The target is a RidA family protein from Actinomadura sp.

Target sequence: MAAEIIRINPESLHETPGYHHITVAEAGRTAHLAGQCPLDRSGSLVGPGSIEAQVDQVVENALAALAAVEARPQDVVRSVIYVRSDDREDLSTAWSRLTASDLGPAFTSASTLLGVAQLGFPGQLVEVDLTAALPG

Starting nanobody, numbered sequentially along its chain: EVQLLESGGGLVQPGGSLRLSCAASGRTGSINAMAWFRQAPGKERELVSEIGWMGDTNYADSVKGRFTISRDNSKNTLYLQMNSLKPEDTAVYYCNARTVKGADFIDYWGQGTLVTVSS

Predicted starting complex, target first:
């Protein structure tokens, strides 16, 4: 059975362009994914200097991690997106690329988008942290 | 539940300019991205330019430096400023809005506006 997830935008809050203010899941199993980084299977950075190329690798990795627990992108209830940049346009680029990807339904969940000074791996520009509700 | 209405097409000489407009109405707060596509006779519809919710832009190589996409959020209107027009820009231009419904992205399309570039 698919997990039942309710997406809510209260009328008292601003309209949102894709994400929802609130995601509610029934009590049950929850998958907490580690932040997904733009590394290939060997641990090498993919797409140095390119937010878009790094997003593509993060998408591939996040889809693989979700599949390992039999979760779909629409089962994601919470996402946090980190972009190493102080330029708002870089955040825009990452968001647009993520929402247009096969991982896009994950970003209809309660989502946070942040620019940060640094990420953990050398050359890393993007990291995506997801939480999914699993079917009972 | 989003309606898109294009305007501004017409006949123009090579080297001229046109400004296309696309008025969005309905549940416009759910729009994730907007774009212009075009379709020339006998060809497939192709992306011309897109603009994300936060203003990031992307352009087809064939129009870079000549076309500028912009959005006026106060009027829910998308624009395409087309300069240095060439005969190969002749096409029907379509406005597109990608919206969110639940966990799904839904595309809405306008009816199109014809741009003809000829002497």
């Amino acid at each position: 059975m698919a997990a039942e997830i309710i997406r809510i935008n209260p009328e008292s809050l601003h309209e949102t362009p894709g994400y929802h203010h609130i995601t509610v899941a029934e009590a049950g199993r929850t998958a907490h994914l580690a932040g997904q980084c733009p590394l290939d299977r060997s641990g090498s950075l993919v797409g140095p200097g390119s937010i878009e190329a790094q997003v593509d690798q993060v998408v591939e990795n996040a889809l693989a991690a979700l599949a390992a627990v039999e979760a779909r992108p629409q089962d994601v209830v919470r996402s946090v997106i980190y972009v190493r940049s102080d330029d708002r346009e870089d955040l825009s680029t990452a968001w647009s690329r993520l929402t247009a990807s096969d991982l896009g339904p994950a970003f209809t969940s309660a989502s946070t988008l942040l620019g940060v000074a640094q990420l953990g791996f050398p050359g890393q520009l993007v990291e995506v942290d997801l939480t999914a509700a699993l079917p009972g | 539940e989003v309606q898109l209405l294009e305007s501004g097409g017409g006949l123009v000489q090579p080297g001229g300019s046109l400004r296309l407009s696309c008025a969005a109405s309905g549940r416009t707060g759910s729009i994730n991205a907007m774009a212009w596509f075009r379709q020339a006779p006998g060809k497939e519809r192709e992306l011309v330019s897109e603009i994300g919710w936060m203003g990031d832009t992307n352009y087809a190589d064939s129009v870079k430096g000549r076309f500028t996409i912009s959005r006026d959020n106060s009027k829910n209107t998308l624009y395409l400023q087309m300069n240095s027009l060439k005969p190969e820009d002749t096409a029907v231009y379509y406005c597109n809005a990608r919206t969110v419904k639940g966990a799904d992205f839904i595309d809405y399309w306008g009816q199109g506006t014809l741009v003809t570039v000829s002497s």

All structures here are predicted, and every binding outcome is computed from them rather than measured.

Problem: The first step puts tryptophan in place of the binder's Phe105, a CDR3 residue resting against target Thr99, Gly104 and Thr108. What does the swap do?

Solution: It is predicted to strengthen binding, and this design becomes the incumbent, the best so far. Trp105 keeps those contacts, reaches target Gly18 and Pro105, and hydrogen-bonds to the backbone of Gly104. The likely advantage is a broader ring with an NH donor, which phenylalanine lacks.

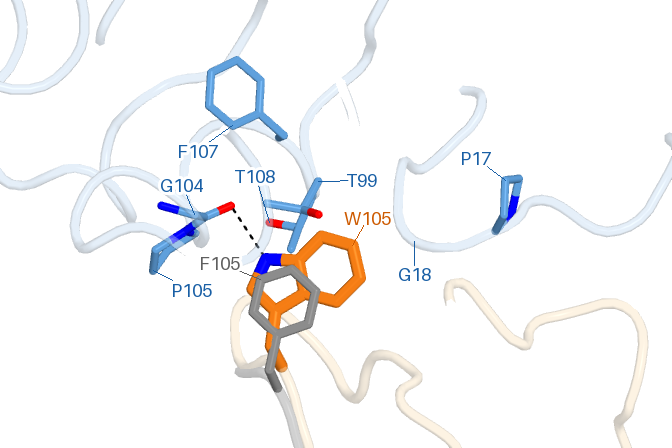
Tryptophan in place of Phe105 near Gly18, Thr99, Gly104 and Thr108, with the old side chain gray, the new one orange and target residues blue. Throughout, dashed lines are the polar contacts of just the one model drawn; some don't hold up in repeat predictions, and the text doesn't count them.

Problem: In CDR3, aspartate goes in place of Gly102, which grazes target Arg7, His20 and Thr108, and threonine in place of Trp105, which lies across Gly18, Thr99, Gly104, Pro105 and Thr108. How does the design fare?

Solution: Binding is predicted to weaken sharply, and the incumbent stays. The model cannot place the variant reliably. Threonine is probably too small to replace the ring, though Asp102 may contribute.

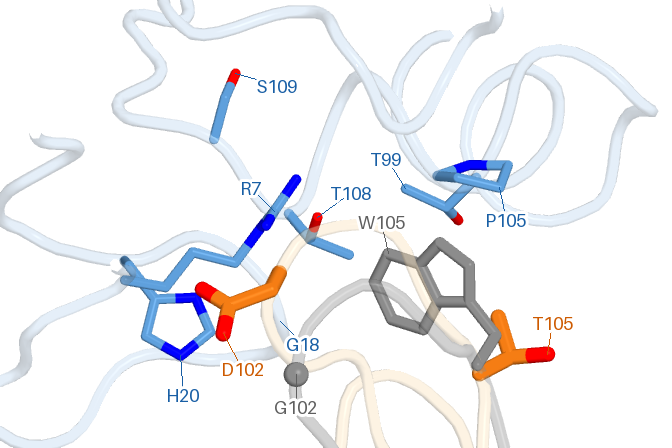
Aspartate at 102 and threonine at 105, overlaid on the earlier pose near target Arg7, His20, Thr99 and Thr108.

Problem: CDR1 takes arginine in place of Gly29, whose backbone hydrogen-bonds to target Glu15, and methionine in place of Ile31, which brushes target Pro17. What follows?

Solution: The modelled interface is about as good as before, so neither swap is kept. Arg29 forms salt bridges with target Glu11 and Glu15 and bonds to the Leu13 backbone, while Met31 stays peripheral. Competition from water may make these charge pairs worth little.

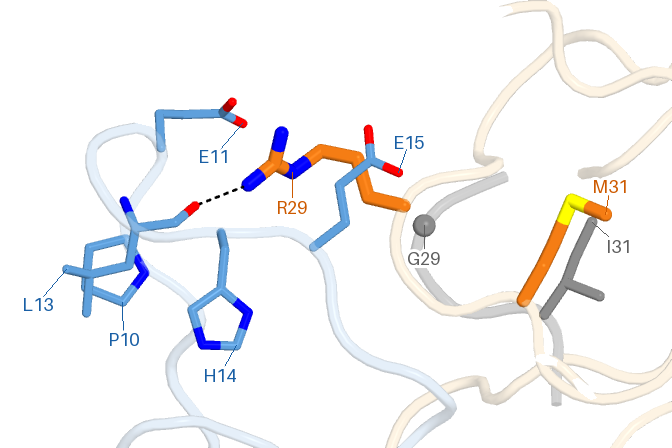
Arginine at 29 and methionine at 31 near target Glu11, Leu13 and Glu15, with the old binder overlaid on the new pose.

Problem: Isoleucine goes in place of Gly29, with its backbone bond to target Glu15, and threonine in place of CDR2's Asp56, which hydrogen-bonds to Ser92 and Ser96 on a target helix. Does predicted binding change?

Solution: It holds roughly steady, and the incumbent stands. Ile29 only skims Glu15. Thr56 loses Ser96 but packs against target Glu89 and still bonds to Ser92, so its hydroxyl may partly substitute for the carboxylate.

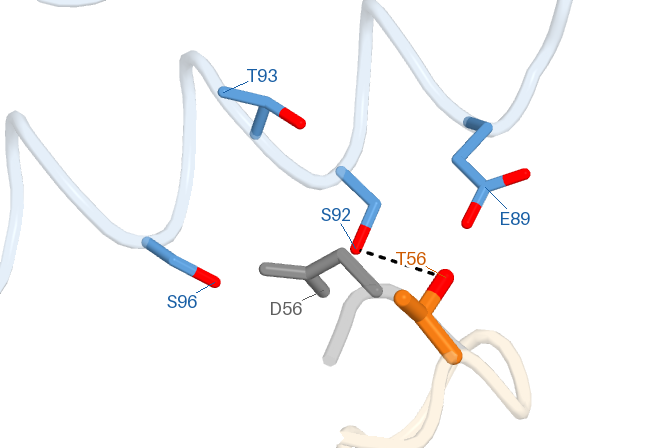
Threonine in place of Asp56 beside target Glu89, Ser92 and Ser96.

Problem: This step puts alanine in place of Gly52, which grazes target Ser96, and phenylalanine in place of Trp53, which packs against target Pro17 and Trp95. How does this CDR2 fare?

Solution: The modelled interface improves, and both swaps carry forward. Phe53 lies against target Thr16 and Pro17, while Ala52 just reaches Ser92. The binder's Met54 gains contact with Trp95, and its Gly29 makes a backbone bond with Thr16. A smaller ring may let the loops settle better, though neither swap is tested alone.

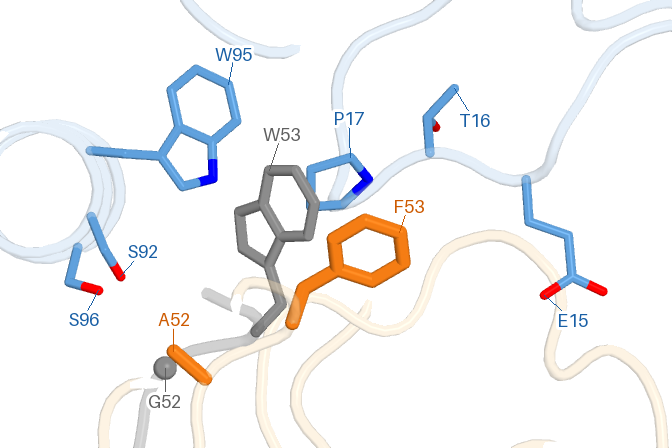
Alanine at 52 and phenylalanine at 53 near target Thr16, Pro17, Ser92 and Trp95.

Problem: In CDR1, threonine goes in place of Gly29, now backbone-bonded to target Thr16, and leucine in place of Asn32, which lightly touches target Pro17, Trp95 and Thr99. What is the effect?

Solution: By the model, the variant is far less likely to bind, and it is dropped. No dependable pose emerges. Position 29 has accepted bulkier residues, so suspicion falls on Leu32, which cannot make the hydrogen bonds to Trp95 and Thr99 that asparagine makes in earlier designs.

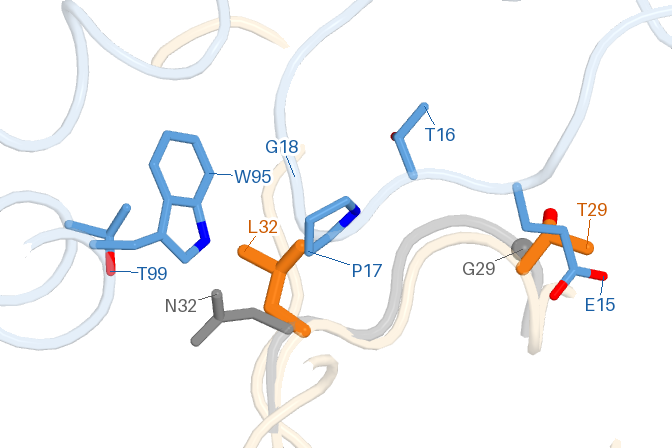
Threonine at 29 and leucine at 32, overlaid on the earlier pose near target Thr16, Pro17, Trp95 and Thr99.

Problem: Phenylalanine goes in place of CDR2's Met54, which packs against target Ser92, Trp95 and Leu113, and glutamate in place of CDR3's Lys101, which has no lasting target contact. What happens?

Solution: The pair is expected to help and joins the incumbent. Phe54 keeps methionine's partners and adds target Pro17, while its backbone bonds to Arg88. A rigid ring plausibly fills this largely nonpolar site better. Glu101 makes no steady contact either, though its charge could matter.

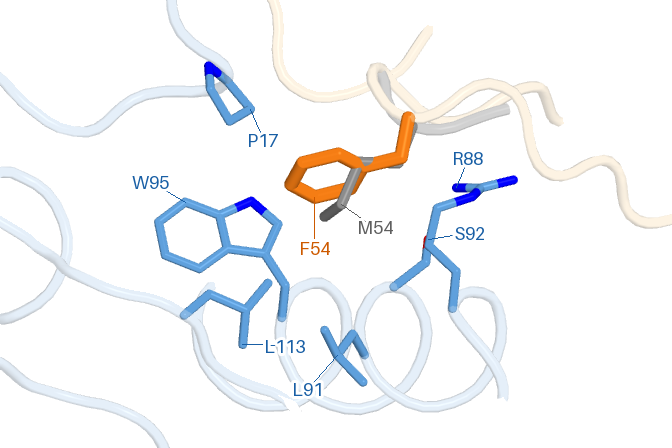
Phenylalanine in place of Met54 among target Pro17, Ser92, Trp95 and Leu113.

Problem: Glycine goes in place of both CDR1's Ser30, which skims target Thr16, Pro17 and Gly18, and CDR2's Ala52, which skims target Ser92. What comes of removing these side chains?

Solution: Binding is predicted to strengthen, and this becomes the incumbent, with position 52 back to its starting residue. Gly30 takes over from Gly29 the backbone bond with Thr16. The binder's Asn32 packs against target Trp95 and bonds to Thr99, and its Gly55 backbone bonds to Ser92, although Asp56 loses a salt bridge with target Arg88. Glycine's flexibility may let both loops seat more closely.

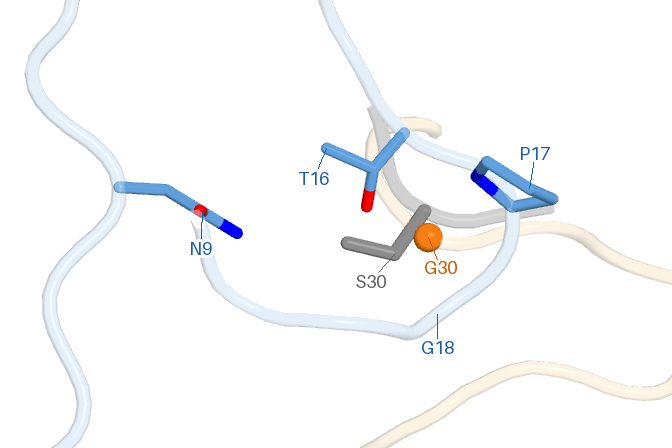
Glycine in place of Ser30 beside target Thr16, Pro17 and Gly18.

Problem: Methionine goes in place of Phe54, which sits among target Pro17, Ser92, Trp95 and Leu113, and serine in place of CDR3's Ala103, which rests on target Gln74. How does the interface respond?

Solution: The modelled interface deteriorates markedly, and the incumbent remains. Met54 keeps Ser92 and Leu113 but loses Pro17 and Trp95, Ser103 only grazes Gln74, and the binder's backbone bonds to Ser92 disappear. Losing the ring probably matters, but earlier designs manage with methionine, so Ser103 may share responsibility.

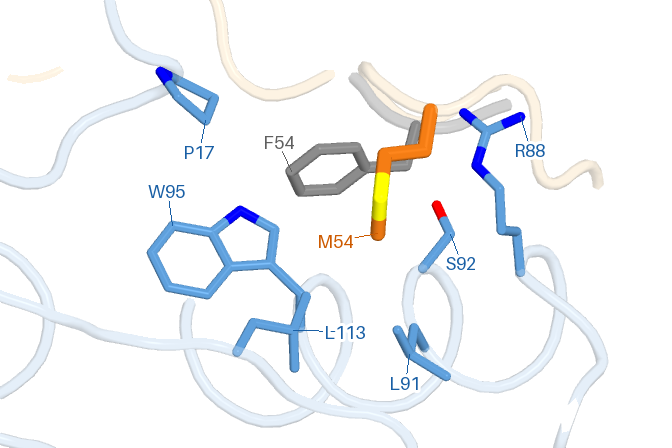
Methionine in place of Phe54 near target Pro17, Ser92, Trp95 and Leu113.

Problem: The only swap is valine in place of Asp56, which hydrogen-bonds to target Ser92 and Ser96 and packs against Ser92 and Thr93. What does it do?

Solution: It is expected to hurt badly and is discarded. Val56 packs against target Glu89 and Ser92 without hydrogen bonds, and neighbouring Gly55 loses its bond to Ser92. Threonine, similar in shape, is tolerated in an earlier design, which suggests that this polar helix face needs a hydrogen-bonding partner.

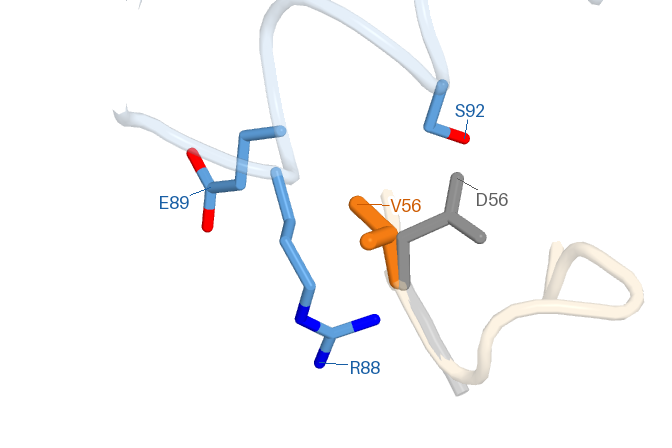
Valine in place of Asp56 near target Arg88, Glu89 and Ser92, with the old binder overlaid on the new pose.

Problem: Threonine goes in place of Asn32, which hydrogen-bonds to target Trp95 and Thr99, and leucine in place of Phe54, which lies against Pro17, Ser92, Trp95 and Leu113. What results?

Solution: Predicted binding weakens greatly, so the incumbent is unchanged. Thr32 retains only Pro17, Leu54 merely brushes target Arg88, and the backbone bonds to Thr16 and Ser92 vanish. Threonine may be too short and leucine the wrong shape, but their effects cannot be separated.

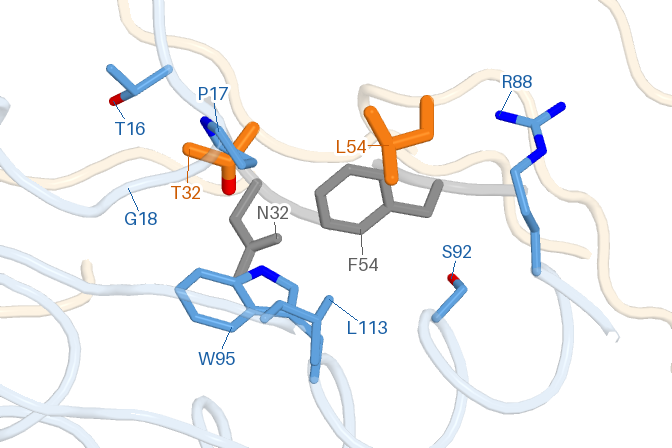
Threonine at 32 and leucine at 54 near target Pro17, Arg88, Trp95 and Leu113.

Problem: CDR1 receives proline in place of Ile31, which grazes target Thr16 and Pro17, and valine in place of Asn32, the hydrogen-bond partner of target Trp95 and Thr99. How does it fare?

Solution: The model makes this variant much less likely to bind, and it is set aside. Pro31 has no stable contact, Val32 touches only Pro17, and the backbone bonds to target Thr16 and Ser92 are lost. Valine lacks asparagine's amide, and proline may also distort the loop.

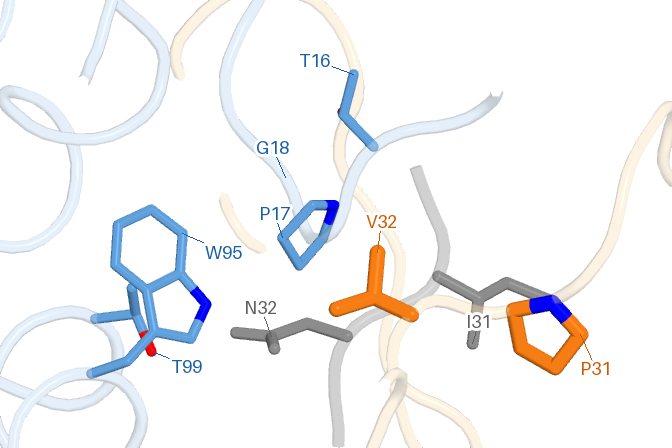
Proline at 31 and valine at 32 near target Thr16, Pro17, Trp95 and Thr99.

Problem: CDR2 takes threonine in place of Phe54, packed against target Pro17, Ser92, Trp95 and Leu113, and leucine in place of Asp56, bonded to Ser92 and Ser96. What is the outcome?

Solution: The modelled interface deteriorates severely, and neither swap is kept. Thr54 bonds to Ser92 but leaves the nonpolar partners behind. Leu56, like valine, packs against target Glu89 and Ser92 without hydrogen bonds. Each residue seems to bring the chemistry that the other's site needs.

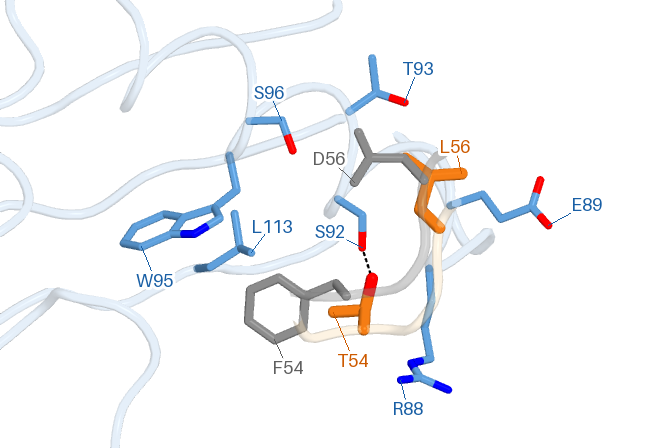
Threonine at 54 and leucine at 56 near target Glu89, Ser92, Trp95 and Leu113.

Problem: Serine goes in place of Gly30, backbone-bonded to target Thr16, and threonine in place of Trp105, which covers target Gly18, Thr99, Gly104 and Thr108. What follows?

Solution: The swaps are expected to hurt greatly, and the incumbent holds. The variant's position on the target is uncertain. Earlier designs dock with Ser30, whereas neither Thr105 variant docks convincingly, so the missing ring is the likelier cause.

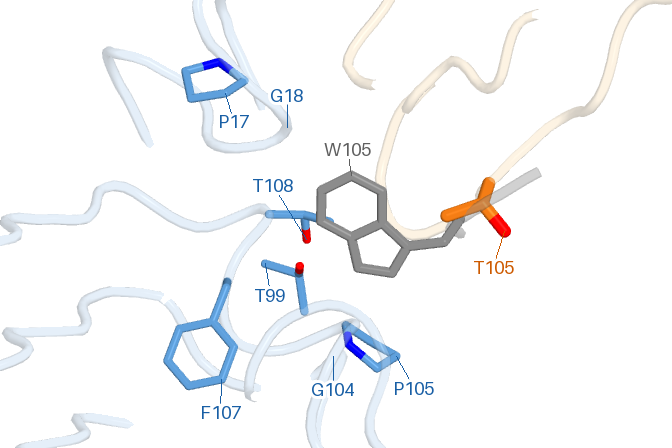
Threonine in place of Trp105 near target Gly18, Thr99, Gly104 and Thr108.

Problem: Tyrosine goes in place of Asn32, bonded to target Trp95 and Thr99, and threonine in place of Asp56, bonded to target Ser92 and Ser96. What does the model predict?

Solution: Binding is predicted to weaken substantially, and the incumbent stays. No trustworthy pose is found. Because an earlier design tolerates Thr56, crowding by the bulky Tyr32 is a reasonable guess, though Asp56 may matter more by now.

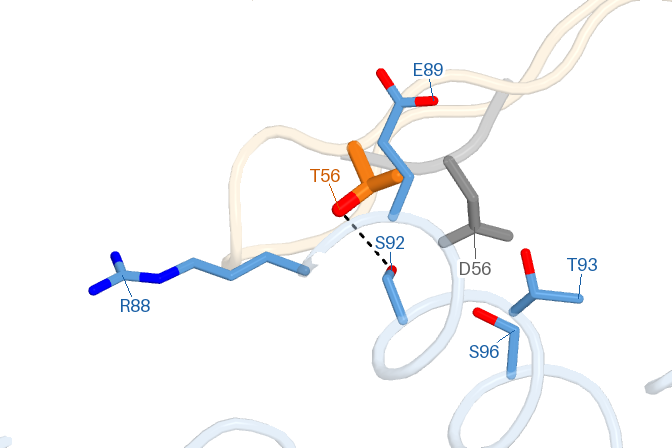
Threonine in place of Asp56 near target Glu89, Ser92, Thr93 and Ser96.

The best design overall is the incumbent, which differs from the start by Gly30, Phe53, Phe54, Glu101 and Trp105. Its interface is confidently modelled, and it is predicted to bind far better than the starting nanobody.

Final sequence: EVQLLESGGGLVQPGGSLRLSCAASGRTGGINAMAWFRQAPGKERELVSEIGFFGDTNYADSVKGRFTISRDNSKNTLYLQMNSLKPEDTAVYYCNARTVEGADWIDYWGQGTLVTVSS

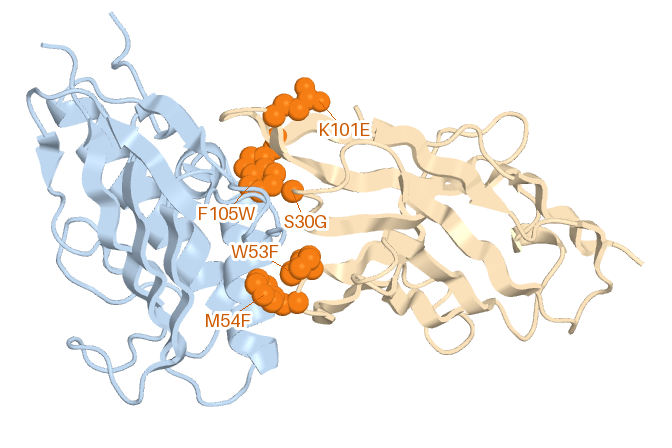
The final complex, with the target pale blue, the binder pale orange and side chains that differ from the start as orange spheres.

Against this target, the predictions favor aromatic rings at three binder positions: tryptophan at 105, covering target Gly18, Thr99 and Thr108 and bonding to Gly104; phenylalanine at 54, among Pro17, Trp95 and Leu113; and phenylalanine at 53, against Pro17. They favor compact polar residues alongside, with Asn32 bonding to target Trp95 and Thr99 and Asp56 to Ser92 and Ser96. The binder's Gly30 and Gly55 supply backbone bonds to target Thr16 and Ser92, while its Val100 and Ala103 add packing near Thr108 and Gln74 respectively.

The predictions argue against nonpolar side chains at 56 and, on evidence from paired swaps, against replacing Asn32 or giving up the rings at 54 and 105. Extra salt bridges from position 29 bring no evident gain in predicted binding.